The target is an ABM domain-containing protein.

Target sequence: MSGMNNKAGAVRLSGFLRCLSEDDVELVRQHLPDHIRLTRAEPGCISFEVSQTDDPLVWRVEELFTDRPAFDFHQQRTRASAWFKATSAIPRDYEITTLP

Starting nanobody, numbered sequentially along the chain: EVQLVESGGGLVQPGGSLTLSCAASGFLSGTVDMAWYRQAPGKKRELVAGIDKDGNTDYMDSVKGRFTISRDNAKNSVYLQMNSLRAEDTAVYYCATFAIVPSDDPDHSKLIQLWGQGTLVTVSS

Co-folded model of the target and the binder:
């Protein structure tokens, strides 16, 4: 079998959500549980993890989707979500990788 | 250099209308999702309206039916038509994008957040 961790064409997003204040952290805490639950329920979501780091303002984000259409569906659903409406002004530092 | 420049803000009476414009340069706004945010004095910046690269739109509840986001790709611009304005719509309005842009490695991209400088809308009798 292939030595790859995932199928060719899988899409990974990795990075940080960088809150500017404790108010931003509270918005993340309020909305993150539903965002995680709904994301993990998407048919093309392989994994989705958002966790606070040792810096209370900084959250690590790790996402993996089966293919580009699955990633695009997630982006579309996210843009329409209560999560995005509450948190979209919080700086994000993300890299997106298409796995060979 | 990439930038977004808002215009069209001003003073308007309740019930009035304004059209905000957002001119993009250094990238094609039609290839990315675009949005309008606003920030009222003492409040956090909030998402008002968005338009994706396919033309689908979404709005915050309090502006539905009153505001319309649109795009003119020939002018590389995004607009916010604001009708039936209320005092609570007073804010600095910002145009923004969250673009996924390829890096030097074709298998890697980055999310870029780009904001304009804002345009003030004041709704007052």
């Amino acid at each position: 079998m292939s030595g790859m961790n995932n199928k060719a064409g899988a899409v990974r997003l990795s990075g940080f959500l960088r809150c500017l204040s404790e108010d931003d952290v509270e918005l993340v805490r309020q909305h993150l549980p539903d965002h995680i639950r709904l994301t993990r329920a998407e048919p093309g979501c392989i994994s989705f993890e958002v966790s606070q780091t040792d810096d209370p303002l900084v959250w690590r984000v790790e996402e993996l989707f089966t293919d580009r259409p699955a990633f695009d569906f997630h982006q579309q659903r996210t843009r329409a979500s209560a999560w995005f409406k509450a948190t979209s002004a919080i700086p994000r530092d993300y890299e997106i990788t298409t796995l060979p | 250099e990439v930038q977004l420049v808002e215009s069209g803000g001003g003073l308007v009476q309740p019930g009035g209308s304004l059209t905000l414009s957002c001119a993009a340069s250094g990238f094609l706004s039609g290839t990315v999702d675009m949005a309008w945010y606003r920030q009222a004095p003492g409040k956090k910046r909030e998402l008002v309206a968005g338009i994706d690269k396919d033309g689908n739109t979404d709005y915050m509840d309090s502006v539905k039916g009153r505001f319309t986001i649109s795009r003119d790709n020939a002018k590389n611009s995004v607009y916010l038509q604001m009708n039936s304005l209320r005092a609570e719509d007073t804010a600095v309005y910002y145009c923004a994008t969250f673009a996924i842009v390829p890096s030097d490695d074709p298998d890697h991209s980055k999310l870029i957040q780009l904001w304009g400088q804002g345009t003030l809308v004041t709704v007052s009798s």

All structures and binding outcomes here are computed, not measured.

The first variant combines D33W, D107R and S109E. Initially, binder Asp33 in CDR1 forms a salt bridge with target Arg79, while Asp107 and Ser109 in CDR3 make backbone hydrogen bonds with target Thr98 and Ile96. With these swaps, predicted binding gets better, and all three are carried forward. Trp33 rests against target Arg79 and Phe84, Arg107 lies against target Thr98, and Glu109 forms a salt bridge with target Arg68. The backbone bonds survive, so added packing and charge pairing plausibly help, though no swap can be credited alone.

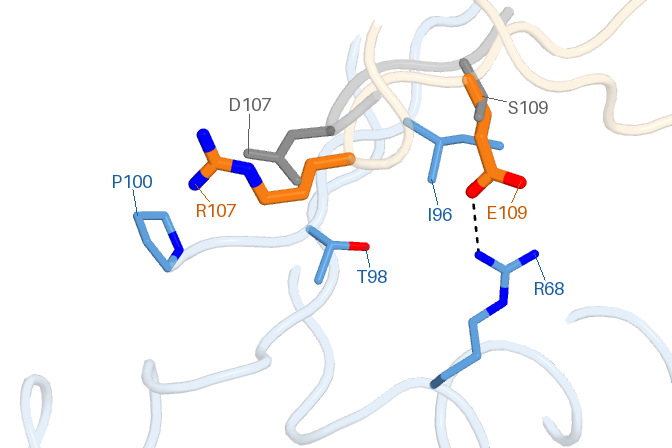
D107R and S109E beside target Arg68, Ile96 and Thr98, with old side chains gray, new ones orange and target residues blue. Here and below, any dashes link polar atoms that lie close in one sampled model; the description keeps to bonds found in a majority of the models.

F98V, R107Y, H108W and E109K replace binder residues touching target Arg79, Phe84 and Arg92 (Phe98), Thr98 (Arg107), Glu95 (His108), and Arg68 and Ile96 (Glu109). The sequence containing them is predicted to bind far more loosely. No reliable pose emerges, although a smaller side chain at 98 and a lysine facing target Arg68 are plausible liabilities.

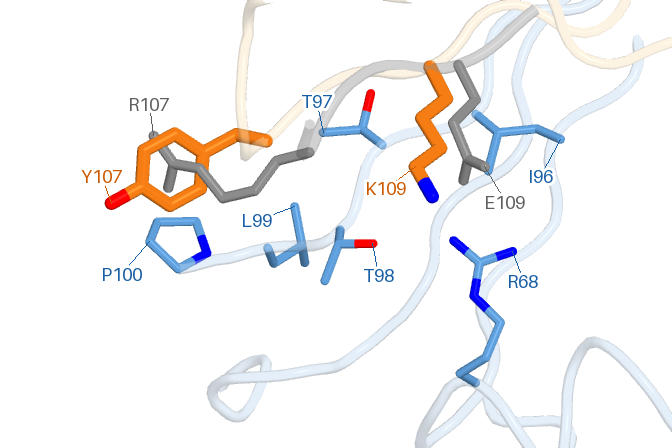
R107Y and E109K with target Arg68, Ile96 and Thr98.

W33M alone replaces the binder tryptophan lying against target Arg79 and Phe84. In short, the prediction is much better, and this becomes the best design so far. Met33 keeps both partners while other contacts shift: binder Val32, Leu47 and Leu111 gain target Arg79, Phe84 and Arg92, respectively, as Phe98 releases them. Flexible methionine may let its neighbours settle more favorably in this particular sequence.

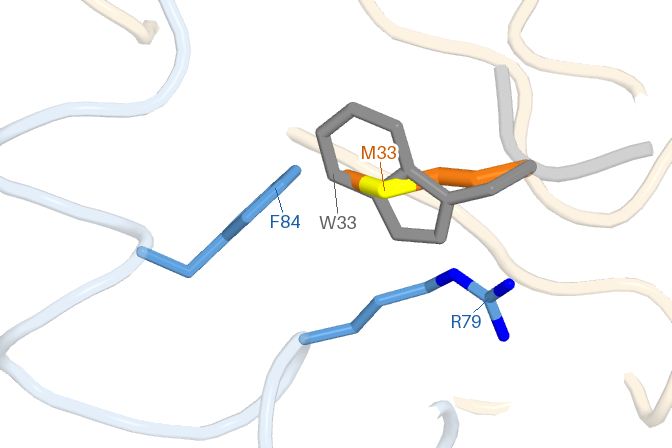
W33M with target Arg79 and Phe84.

L111V shortens a CDR3 leucine that packs against target Arg92 and Tyr94 and bonds to the latter's backbone. If it is introduced, binding is expected to weaken sharply. Val111 keeps the backbone bond but neither side-chain contact, and binder Ile100 leaves target Phe71. Valine probably lacks the reach to cover this surface.

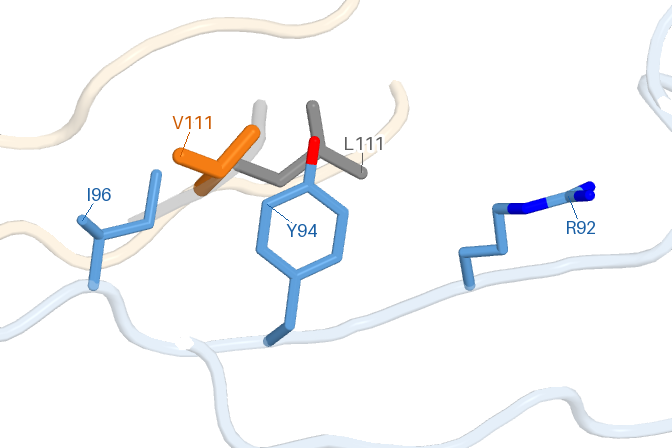
L111V with target Arg92, Tyr94 and Ile96.

S29V, M33W and H108K alter binder Ser29, which has no steady partner, Met33, against target Arg79 and Phe84, and His108, against target Thr97. They leave the modelled binder about as tight as the best design so far, which is retained. Val29 stays uninvolved, Trp33 keeps methionine's partners, and Lys108 only grazes the target. Since tryptophan alone ranks well below methionine, one or both companion swaps apparently compensate.

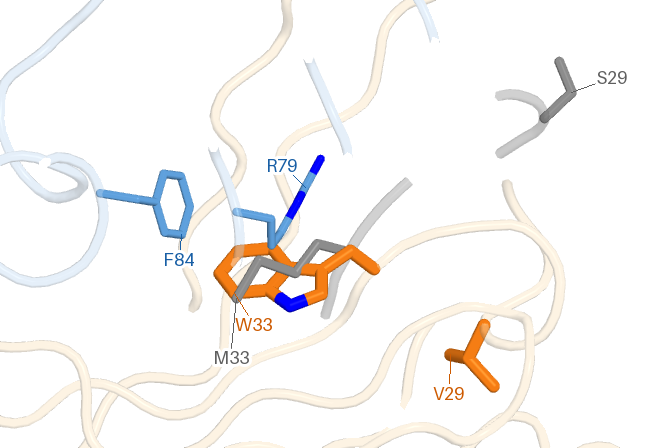
M33W and S29V with target Arg79 and Phe84.

F98R, K110R and Q113H all fall in CDR3, where Phe98 now brushes target Ser88, Lys110 pairs with target Glu95, and Gln113 lies against target Arg92 and bonds to its backbone. The binder bearing them is predicted to engage far less tightly than the best design so far. Its placement is uncertain, so the contacts offer no explanation.

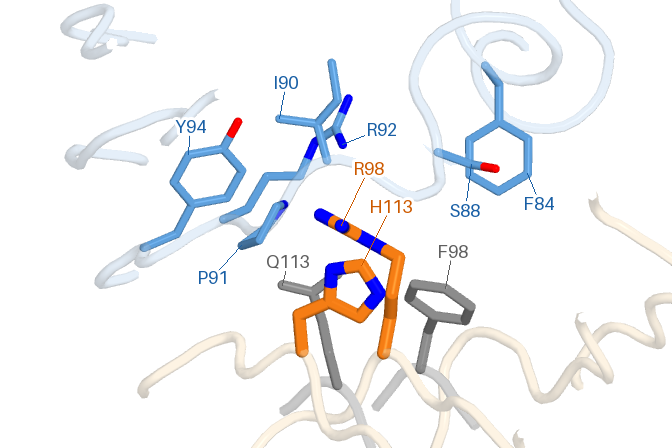
Q113H and F98R with target Phe84, Ser88 and Arg92.

Q113F changes only the binder glutamine that bonds to the backbone of target Arg92. Here, predicted binding gets much worse. Phe113 merely skims target Ser88, Ile90 and Arg92, and binder Ile100 loses target Phe71 and Ile96. A phenyl ring cannot replace the amide's hydrogen bond, suggesting that this stretch of backbone needs a polar partner.

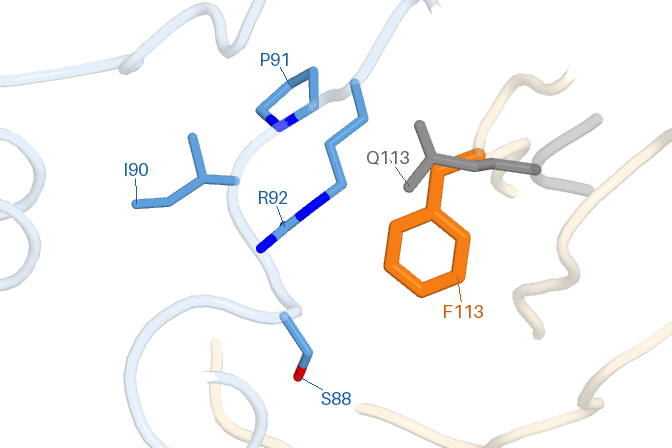
Q113F with target Ser88, Ile90, Pro91 and Arg92.

D58T, F98Y, I100T and R107S replace binder Asp58, paired with target Lys85; Phe98, near target Ser88; Ile100, against target Phe71 and Ile96; and Arg107, against target Thr98 and Pro100. This sequence is computed to bind much more loosely. Tyr98 gains a hydrogen bond to the backbone of target Ser88, but Thr58 loses the salt bridge, Thr100 has no steady contact, and Ser107 no longer reaches target Pro100. The lost charge pairing and hydrophobic packing probably outweigh the new bond.

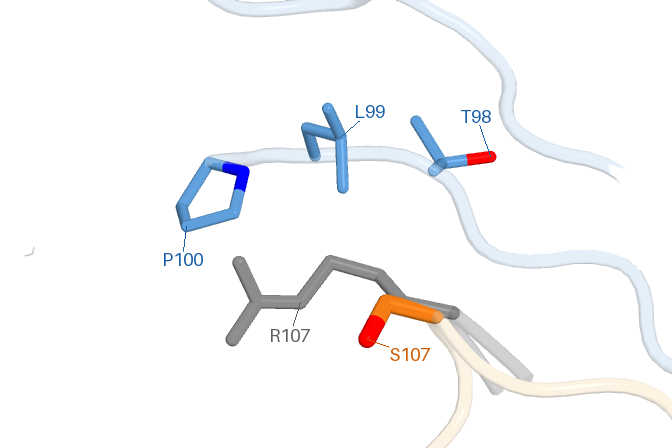
R107S with target Thr98, Leu99 and Pro100.

M33W, D104E and K110R involve binder Met33, against target Arg79 and Phe84, Asp104, without a steady partner, and Lys110, paired with target Glu95. The predicted verdict is far worse. Trp33 keeps the same partners, Glu104 remains free, and Arg110 pairs with target Asp93 instead, while binder Leu47 loses target Phe84 and Lys85. Giving up methionine could account for much of the decline, although the swaps are not separated.

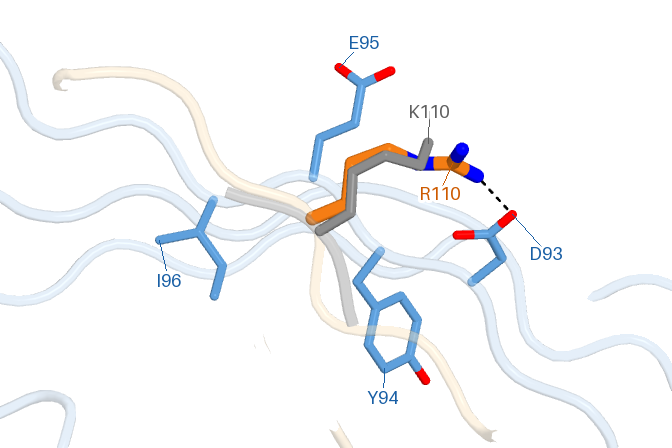
K110R with target Asp93 and Glu95.

F98P, K110R and Q113R revisit the binder residues facing target Ser88, Glu95 and Arg92, respectively. If they are introduced, binding is expected to weaken greatly. There is no dependable structure to interpret, but proline restricts the backbone and might distort the base of CDR3.

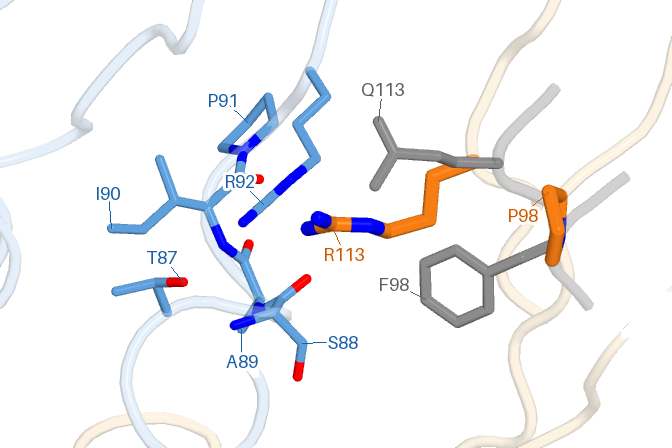
Q113R and F98P, laid onto the earlier design's pose, with target Ser88, Ala89 and Arg92.

V32T, D54I, E109T and L111I replace binder Val32, against target Arg79; Asp54, grazing target Gln76; Glu109, paired with target Arg68; and Leu111, against target Arg92 and Tyr94. Together they make a far looser predicted binder than the best design so far. The pose is unresolved, leaving the lost charge at 109 and altered branching at 111 as tentative explanations.

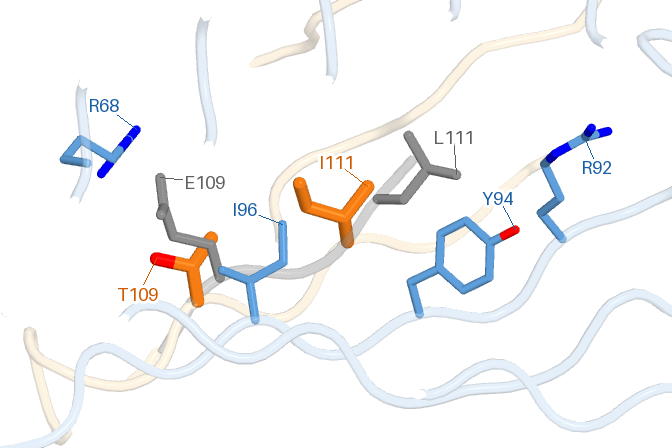
L111I and E109T with target Arg68, Arg92, Tyr94 and Ile96.

M33W, A99L, S103L and H108K change binder Met33, against target Arg79 and Phe84, His108, against target Thr97, and Ala99 and Ser103, which lack steady contacts. The binder bearing them is predicted to engage more tightly, and all four are carried forward. Leu103 now packs against target Glu95, Trp33 keeps methionine's partners, Lys108 makes only glancing contact, and Leu99 has no steady partner. Binder Gln113 also gains a bond to the backbone of target Ser88, while Lys110 leaves target Glu95. Because M33W and H108K are neutral alongside S29V, one or both leucines probably contribute, through added packing or loop shape.

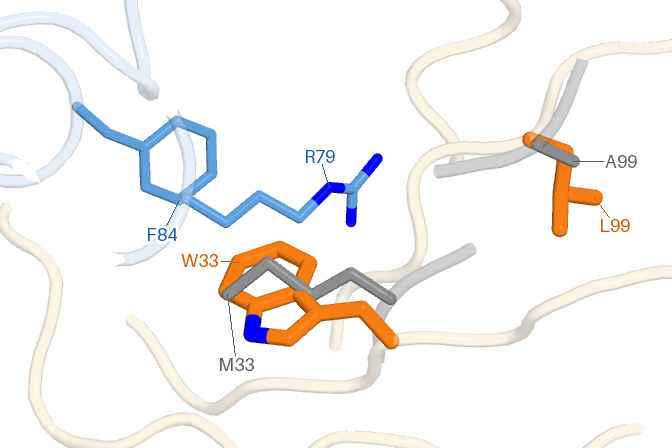
M33W and A99L with target Arg79 and Phe84.

L103D, R107G and E109K replace binder side chains contacting target Glu95, Pro100 and Arg68, respectively. With these swaps, modelled binding gets worse. The backbone bonds persist, but Asp103 sits near the negative target Glu95, Lys109 sits near the positive target Arg68, and Gly107 loses its packing. Repulsion between like charges is a likely contributor.

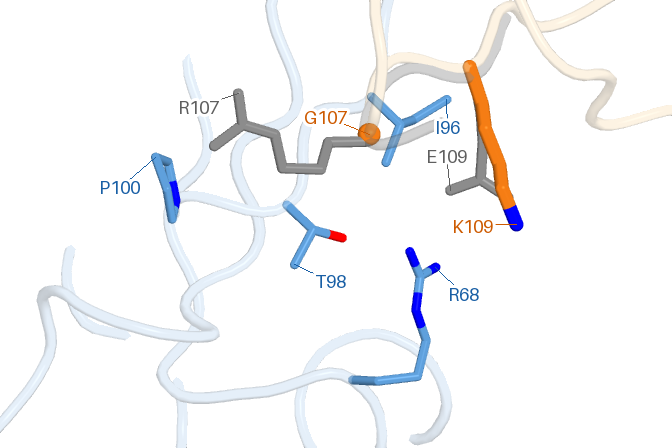
E109K and R107G with target Arg68, Ile96, Thr98 and Pro100.

F98W, K110R and Q113R alter binder Phe98, now against target Phe84 and Ser88; Lys110, now paired with target Asp93; and Gln113, bonded to the target backbone at Ser88, Ile90 and Arg92. This sequence is predicted to bind more loosely. Trp98 touches target Phe84 and Arg92, and Arg110 pairs with target Glu95. Arg113 bonds to the backbone of target Ser88 and Ala89 but brings positive charge near target Arg92, which may offset those bonds.

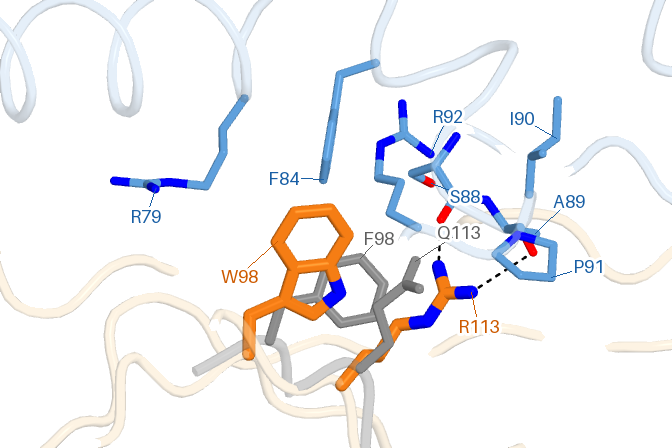
Q113R and F98W with target Phe84, Ser88, Ala89 and Arg92.

R107L, K110D and L111M replace binder side chains that meet target Pro100, Asp93, and Arg92 with Tyr94, respectively. In a word, the prediction is worse. Leu107 still packs against the target, and Met111 trades target Arg92 for Ile96, but Asp110 loses the salt bridge and approaches target Glu95. Reversing the charge beside this acidic patch seems the likeliest cost.

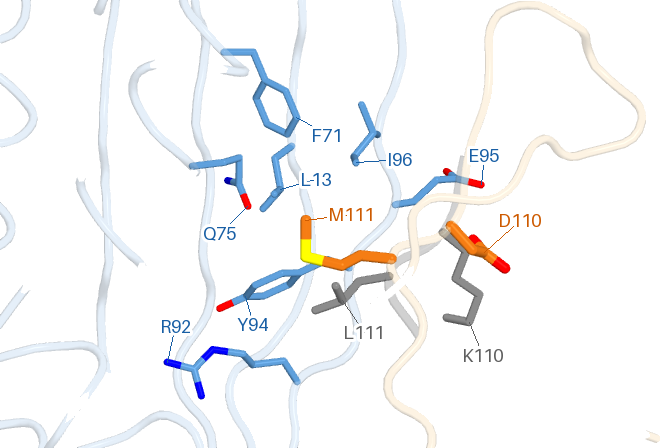
L111M and K110D with target Arg92, Tyr94, Glu95 and Ile96.

F98R, R107E, K108Q and E109A change binder Phe98, against target Phe84 and Ser88; Arg107, against target Pro100; the lightly engaged Lys108; and Glu109, paired with target Arg68. If they are introduced, binding is expected to weaken substantially. Arg98 still touches target Phe84 but nears target Arg92, Glu107 loses its packing, Gln108 remains peripheral, and Ala109 cannot form the salt bridge. Repulsion and lost contacts probably act together.

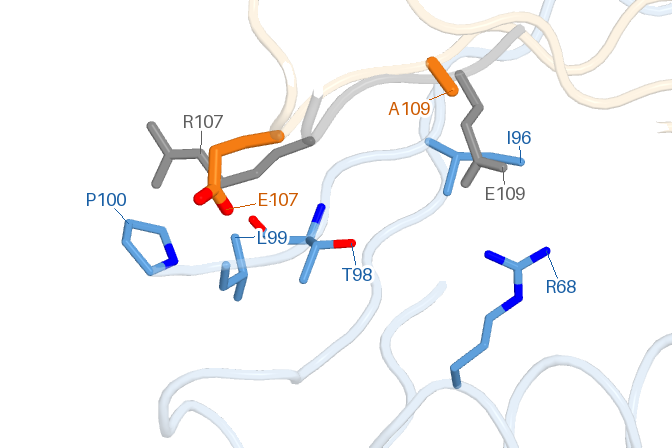
R107E and E109A with target Arg68, Ile96, Thr98 and Pro100.

The best design overall carries D33W, A99L, S103L, D107R, H108K and S109E. Its interface is modelled with confidence, and it is predicted to bind far better than the start.

Final sequence: EVQLVESGGGLVQPGGSLTLSCAASGFLSGTVWMAWYRQAPGKKRELVAGIDKDGNTDYMDSVKGRFTISRDNAKNSVYLQMNSLRAEDTAVYYCATFLIVPLDDPRKEKLIQLWGQGTLVTVSS

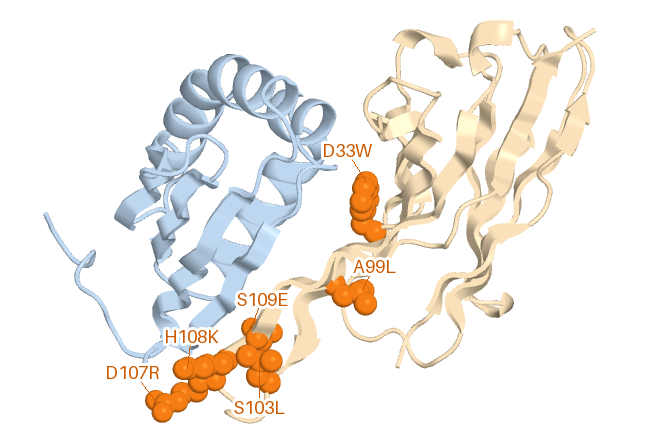
The final complex, with the target pale blue, the binder pale orange and side chains that differ from the start as orange spheres.

The predictions favor a binder whose CDR3 positions 107, 109 and 111 pair backbone to backbone with the target strand at Thr98, Ile96 and Tyr94. Single swaps give the clearest side-chain preferences: leucine over the shorter valine at 111, and hydrogen-bonding glutamine over phenylalanine at 113. Position 33 suits a large hydrophobic residue against target Arg79 and Phe84; methionine wins the direct comparison, although the best design carries tryptophan.

Less directly, the predictions favor nonpolar packing by binder Phe98 on target Phe84, Ile100 on target Phe71 and Ile96, and Leu103 on target Glu95. They also favor complementary charges: binder Glu109, Lys110 and Asp58 opposite target Arg68, Asp93 or Glu95, and Lys85, respectively. Binder framework residues Tyr37, Lys44, Arg45, Leu47 and Trp115 complete the interface, though their preferences are untested. The changes to avoid are shrinking the hydrophobic anchors and placing like charges beside target Arg68, Arg92 or Glu95.